# Fitting a nanobody to ClpS

A phenylalanine sat in a loop of Shinella ClpS, the ATP-dependent Clp protease adapter protein, beside a helical surface where hydrophobic and charged side chains mingled. This was the site the starting nanobody covered. All structures and outcomes here were computed, and experiments might show something different.

Target: MSNGDTVLTPKTTVKPKLERPRLYKVILVNDDYTPREFVVLVLKAVFGMSEETSHRVMLTAHKMGTSVVVVCARDIAETKAKEATDLAKEAGFPLLFQTEPEE

Starting nanobody: QVQLVESGGGLVQPGGSLRLSCAASGFIFDFLLMGWYRQAPGKQRELVARFFSSGEINYADSVKGRFTISGDNAKNTVYLQMNSLKPEDTAVYYCNAIPDDARLRVSELLYWGQGTQVTVSS

In silico complex, binder last:
């Protein structure tokens, strides 16, 4: 019945996961109550931004309503967005960082 | 390592005054802000006043004109002068501080004191 090794099993591609990892944006959402100096501190401390970059990101959010803070792996984006938002909440500010997929 | 120590609370009659102080110890940082919050039994903690290193000051509407926040940045100390006290001011008053040092870990960027009781009663 069996013809030796004549039954070929389908070979799975050694790289079936060639798709690139989906990246996520961390979005700073503007509000009118959080002090600018606190926003800058959070951007520097949580996201490692320079003084100059943090001011630009903060001002962009003020002008445009939102600003992209960083694009990174989902786990990192969600962790940092939560850290930053929770710090603000503990300090009594409504500052919000959100995540969304990058297209 | 950093501790905030409040003092100056107590029992006072309506119309009276108290002065709270909050000193940071453990090490010295420049602070971005220091402030006072209060929590009455069964209520959420609310802002009373905060003092920014920039010189900006915010007060809750309920205390404007009666309370004055001031600070001594060299001593990492903030004060709250409370005048014309009302029974509604009865609460535990908490000091907080945010260092102006982005090199610190996130868990080291916000400090709260233990609180001091203020009771305004006849």

Numbering ran sequentially along each chain, without an antibody scheme, making that phenylalanine the target's F93. Each step swapped binder residues in the incumbent, the best design so far.

## Step 1: I98V

The binder's I98, in CDR3, rested against target F38. Once shortened to valine, it left the binder predicted to hold more loosely. No reliable pose emerged; this design may have needed isoleucine's extra reach.

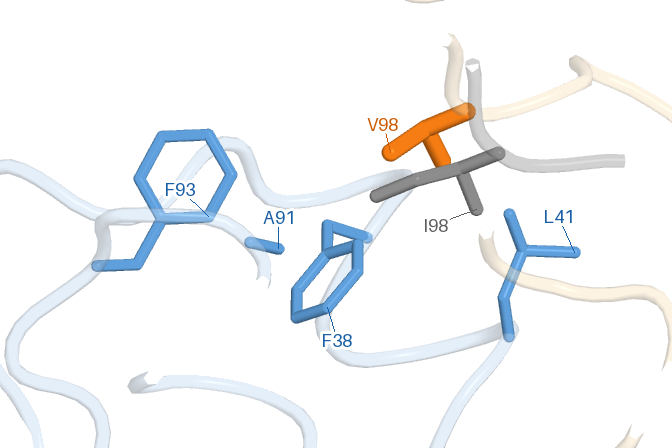
I98V near target F38, L41, A91 and F93, with the old side chain gray, the new one orange and target residues blue. Dashes in these pictures mark polar contacts in a single prediction; a bond that most other predictions lack is treated as absent in the text.

## Step 2: V106Y

V106, also in CDR3, lay against target V46 and L87. For V106Y, predicted affinity declined. The model could not place the binder with confidence, perhaps because tyrosine was too bulky for that patch.

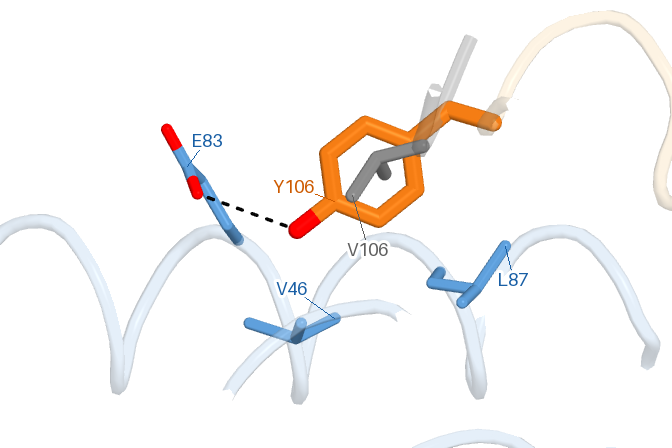
V106Y with target V46, E83 and L87.

## Step 3: F29S+L33Y+R105P

In CDR1, L33 contacted target F93, while F29 had no steady partner, nor did R105 in CDR3. With these swaps, predicted binding went up, giving a new incumbent. None of the new residues held a steady target contact, so the interface offered no explanation.

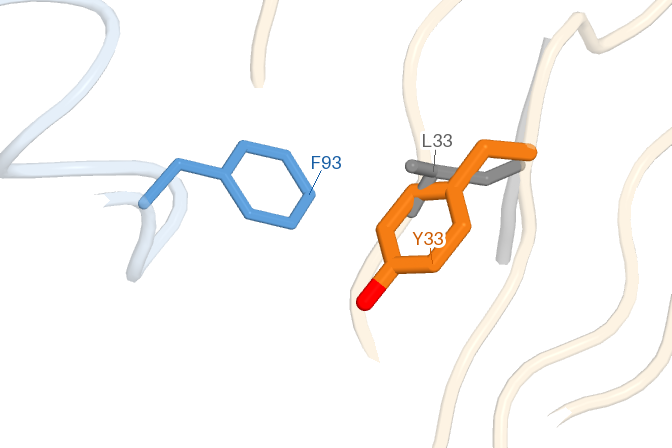
L33Y with target F93.

## Step 4: P99L

P99, in CDR3, only grazed target L41. The computed verdict on P99L was a probable gain in affinity, and it was kept. Leucine also just grazed L41, but binder F52 gained contact with target E37 while binder L109 lost its packing against target L87. Removing proline's backbone constraint may have let the loop settle differently.

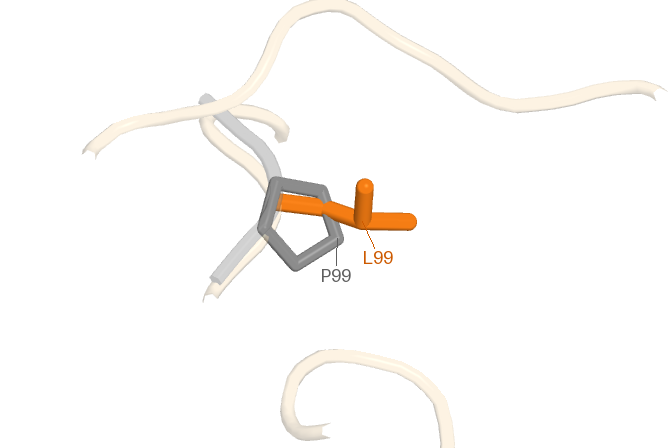
P99L, with no target residue close enough to draw.

## Step 5: L99F+D100Q+D101Y+L109I

In CDR3, L99, D100 and D101 skimmed target L41, and L109 skimmed target A45 and L87. According to the prediction, these swaps made the binder far worse at holding ClpS. No dependable pose remained. Added aromatic bulk may have disturbed the loop, though no swap could be singled out.

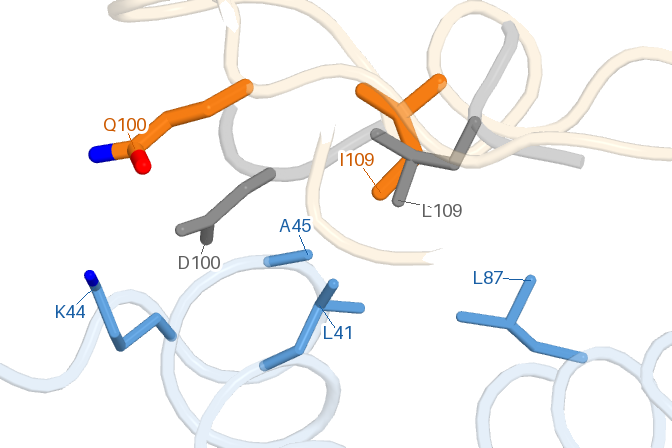
L109I and D100Q with target L41, K44, A45 and L87.

## Step 6: D101N

D101 lay at the fringe of target L41. D101N was predicted to perform on par with the incumbent, which stayed. Asparagine made the same glancing contact, and binder F52 lost target E37. The negative charge at 101 seemed to matter little.

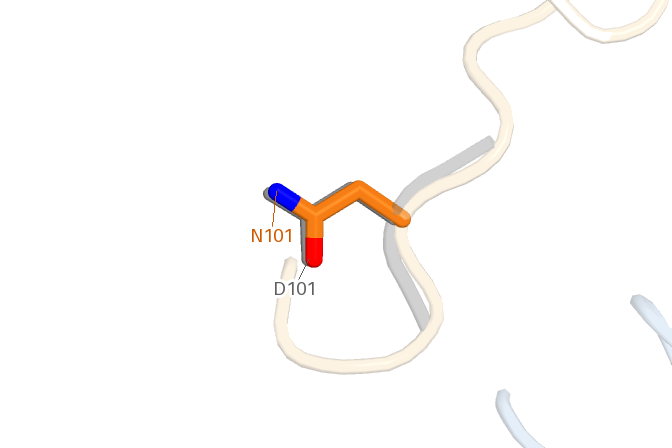
D101N, with no target residue near enough to show.

## Step 7: L32Y+Y33W+L109V

In CDR1, L32 pressed against target E37 and L41, and Y33 by now met target F93; L109 brushed target A45 and L87. Once these swaps were made, the binder was expected to bind far more loosely. Its placement became uncertain, possibly because enlarging adjacent residues crowded CDR1.

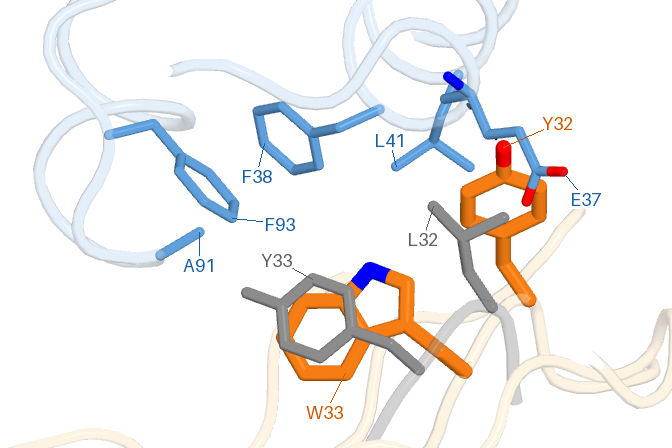
L32Y and Y33W with target E37, F38, L41, A91 and F93.

## Step 8: R50Y+E56R+D101I

In CDR2, R50 lay against target F93 and E56 sat near the like-charged target E37; D101 grazed target L41. For this variant, predicted affinity declined sharply.

Yet Y50 contacted target P35 and F93, and R56 formed a salt bridge with E37, while I101 had no steady partner. Binder Y37, L47 and F52 gained packing on target A91, F93 and F38, respectively. Meanwhile binder L32 lost E37, and binder A102 lost target K44 and A45. The binder may have shifted, giving up more than the attractive new contacts returned.

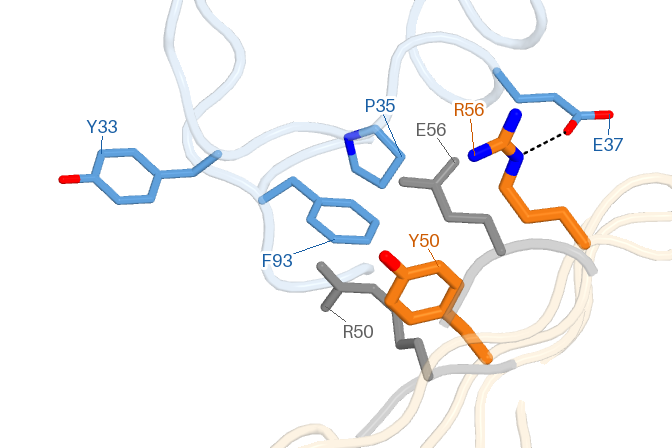
R50Y and E56R with the target's Y33, P35, E37 and F93.

## Step 9: R50E+S54T+V106T

R50 leaned on target F93, S54 in CDR2 brushed target E37, and V106 sat against target E83 and L87. With these swaps, modelled binding went far down, leaving no trustworthy pose. An acid near an already acidic surface, or a hydroxyl against L87, could have been responsible.

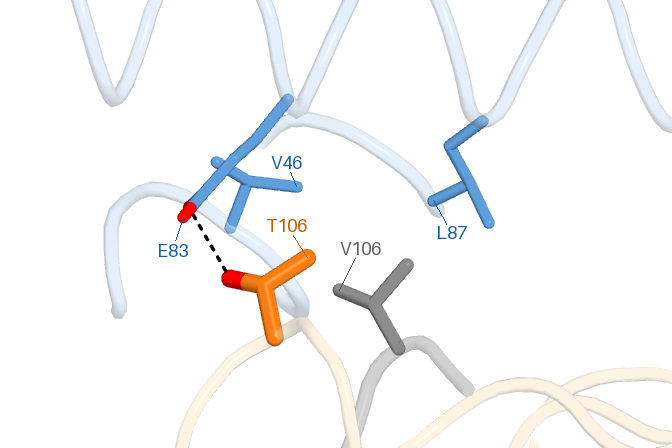
V106T with target V46, E83 and L87.

## Step 10: F52L+S54G+L109Y

F52, in CDR2, covered target P35 and E37. S54 lightly touched E37, and L109 target A45 and L87. The computed reading was a probable large loss in affinity. The binder had no convincing placement; losing the ring at 52 and adding one at 109 were both plausible causes.

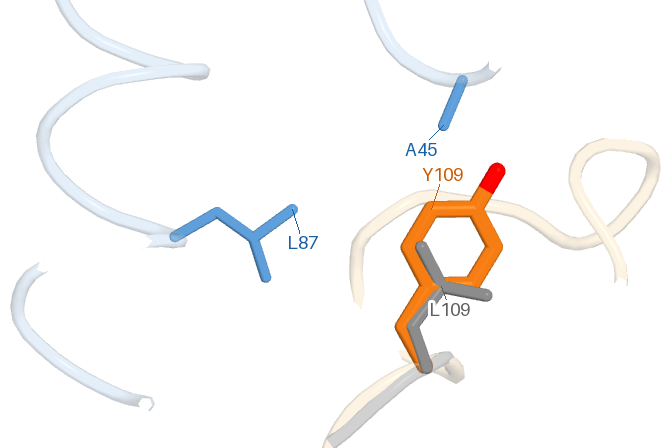
L109Y with target A45 and L87.

## Step 11: I98V

I98 still rested on target F38, now in a binder carrying the swaps from steps 3 and 4. According to the prediction, I98V made it better at holding ClpS, and this became the incumbent. Valine kept the F38 contact. Since the same swap had lost in step 1, the intervening changes, perhaps neighbouring P99L, had apparently altered what fitted here.

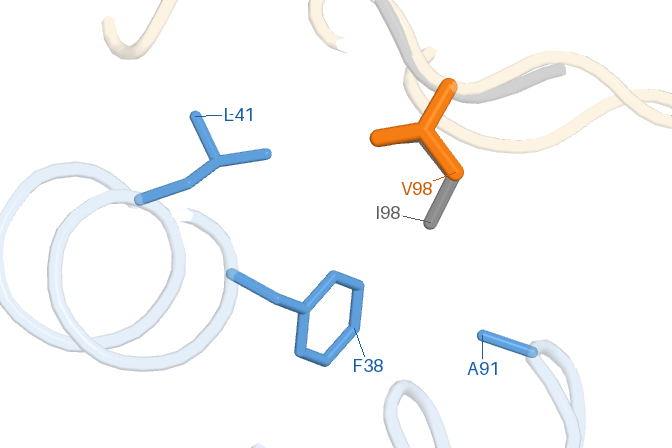
I98V with target F38, L41 and A91.

## Step 12: L110Y

L110, in CDR3, nestled against target E90 and A91. L110Y was predicted to perform far worse than the incumbent. The model found no secure pose, suggesting that tyrosine's ring did not fit so close to the helix.

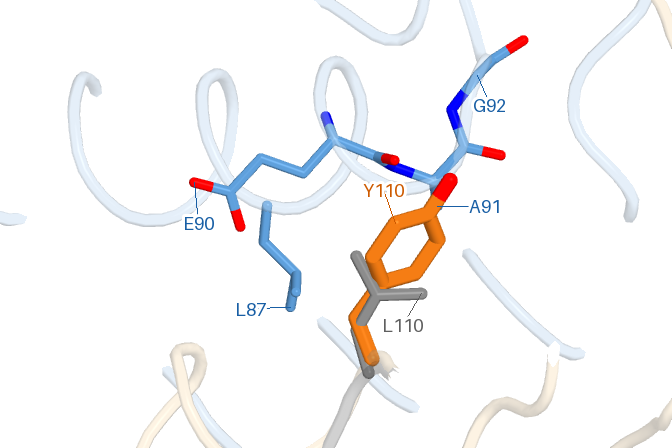
L110Y laid onto the earlier design's pose, with target L87, E90, A91 and G92.

## Step 13: Y33L+S54Y+A102Q+L109W

Y33 met target F93, and A102 in CDR3 sat against target K44 and A45. S54 skimmed target E37, and L109 target A45 and L87. Once swapped, the binder was predicted to hold far more loosely, with no reliable pose. Most of these swaps added bulk, so crowding was a possible cause.

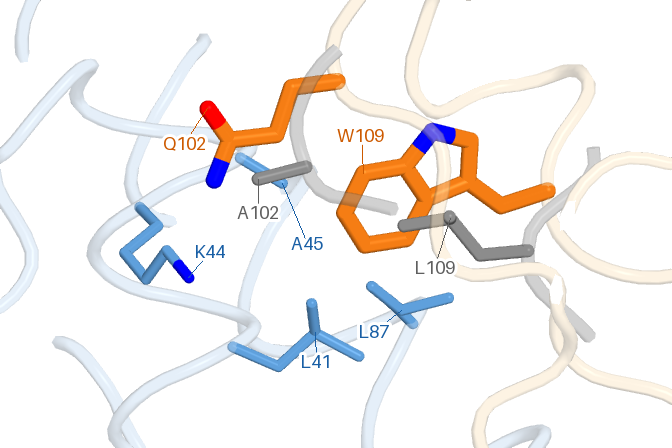
A102Q and L109W with target L41, K44, A45 and L87.

## Step 14: L32Y

L32 contacted target E37, F38 and L41. For L32Y alone, predicted affinity fell steeply, and the pose was unresolved. Tyrosine's size or its hydroxyl may have suited this largely hydrophobic spot poorly, which could also have accounted for step 7.

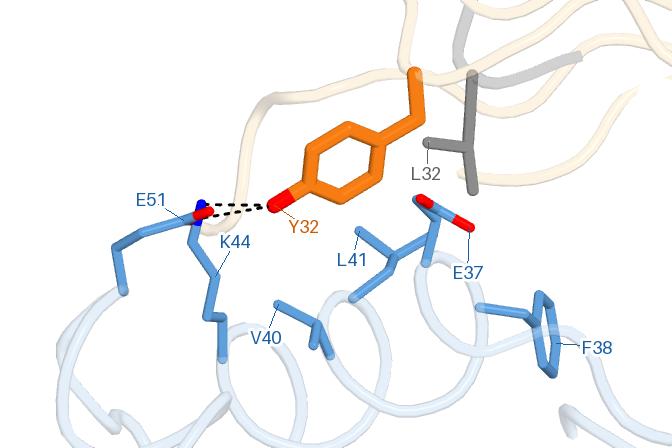
L32Y with target E37, F38, V40, L41, K44 and E51.

## Step 15: R103S+L110I

In CDR3, R103 had no steady partner, and L110 lay against target E90 and A91. With both swaps, predicted binding went up, and the pair was carried forward. S103 also lacked a partner. I110 kept the old contacts and added target L87, although binder Y37 lost its hydrogen bond to the A91 backbone. Isoleucine's branching may have fitted the helix better, but it was never tested alone.

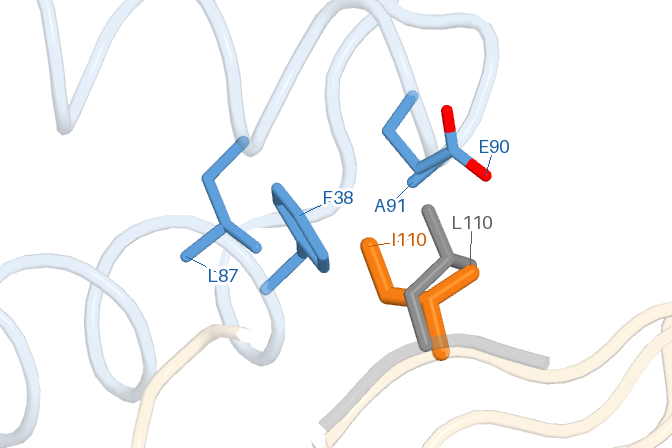
L110I with target F38, L87, E90 and A91.

## Step 16: I28T+L32F+I57T+N58D

L32 touched target E37, F38 and L41; I28 in CDR1 and I57 and N58 in CDR2 had no steady contacts. The computed verdict was a probable gain in affinity, and the swaps were kept.

F32 left L41 and spanned target P35, E37, F38 and F93, while the other new residues remained without partners. Binder Y33, Y37 and R50 gained hydrogen bonds to the target's A91 backbone. Binder E56 no longer sat near E37, F52 lost E37, and V98 lost F38. A ring evidently fitted at 32, hinting that tyrosine's hydroxyl had been the trouble, though the accompanying swaps prevented firm credit.

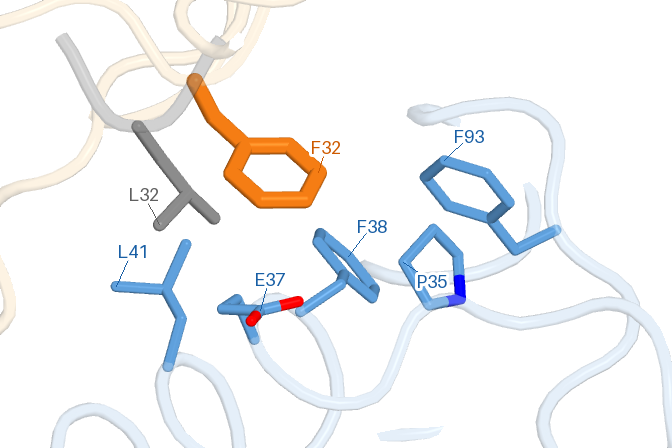
L32F with target P35, E37, F38, L41 and F93.

## The resulting design

The last incumbent was the best overall, predicted to bind far better than the start, with a confidently modelled interface. It carried I28T+F29S+L32F+L33Y+I57T+N58D+I98V+P99L+R103S+R105P+L110I.

Final nanobody: QVQLVESGGGLVQPGGSLRLSCAASGFTSDFFYMGWYRQAPGKQRELVARFFSSGETDYADSVKGRFTISGDNAKNTVYLQMNSLKPEDTAVYYCNAVLDDASLPVSELIYWGQGTQVTVSS

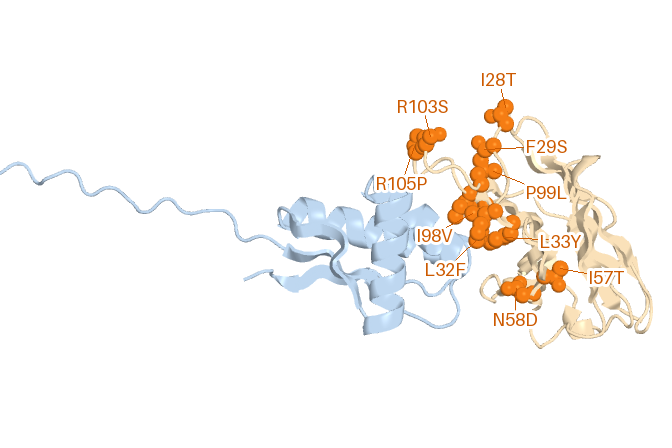
The whole final complex, target pale blue and binder pale orange, with side chains that differ from the start as orange spheres.

## What ClpS wanted from a binder

The predictions favored surrounding target F93 with the binder's aromatic F32, Y33 and F52 and the long side chain of R50. Binder Y33, R50 and framework Y37 donated hydrogen bonds to the target's A91 backbone, with R50 also reaching the G92 backbone, and framework W112 bonded to target E90.

Along the helices, the predictions favored compact aliphatic residues in CDR3: V98 on target A91, A102 on K44 and A45, V106 on E83 and L87, L109 on L87, and I110 on L87, E90 and A91.

They disfavored tyrosine at binder positions 32, 106 and 110, each tested alone. Replacing R50, F52, A102 or L109 also fared badly, but only alongside other swaps. A salt bridge to target E37 did not ensure a predicted gain, and the better residue at 98 depended on the rest of the binder.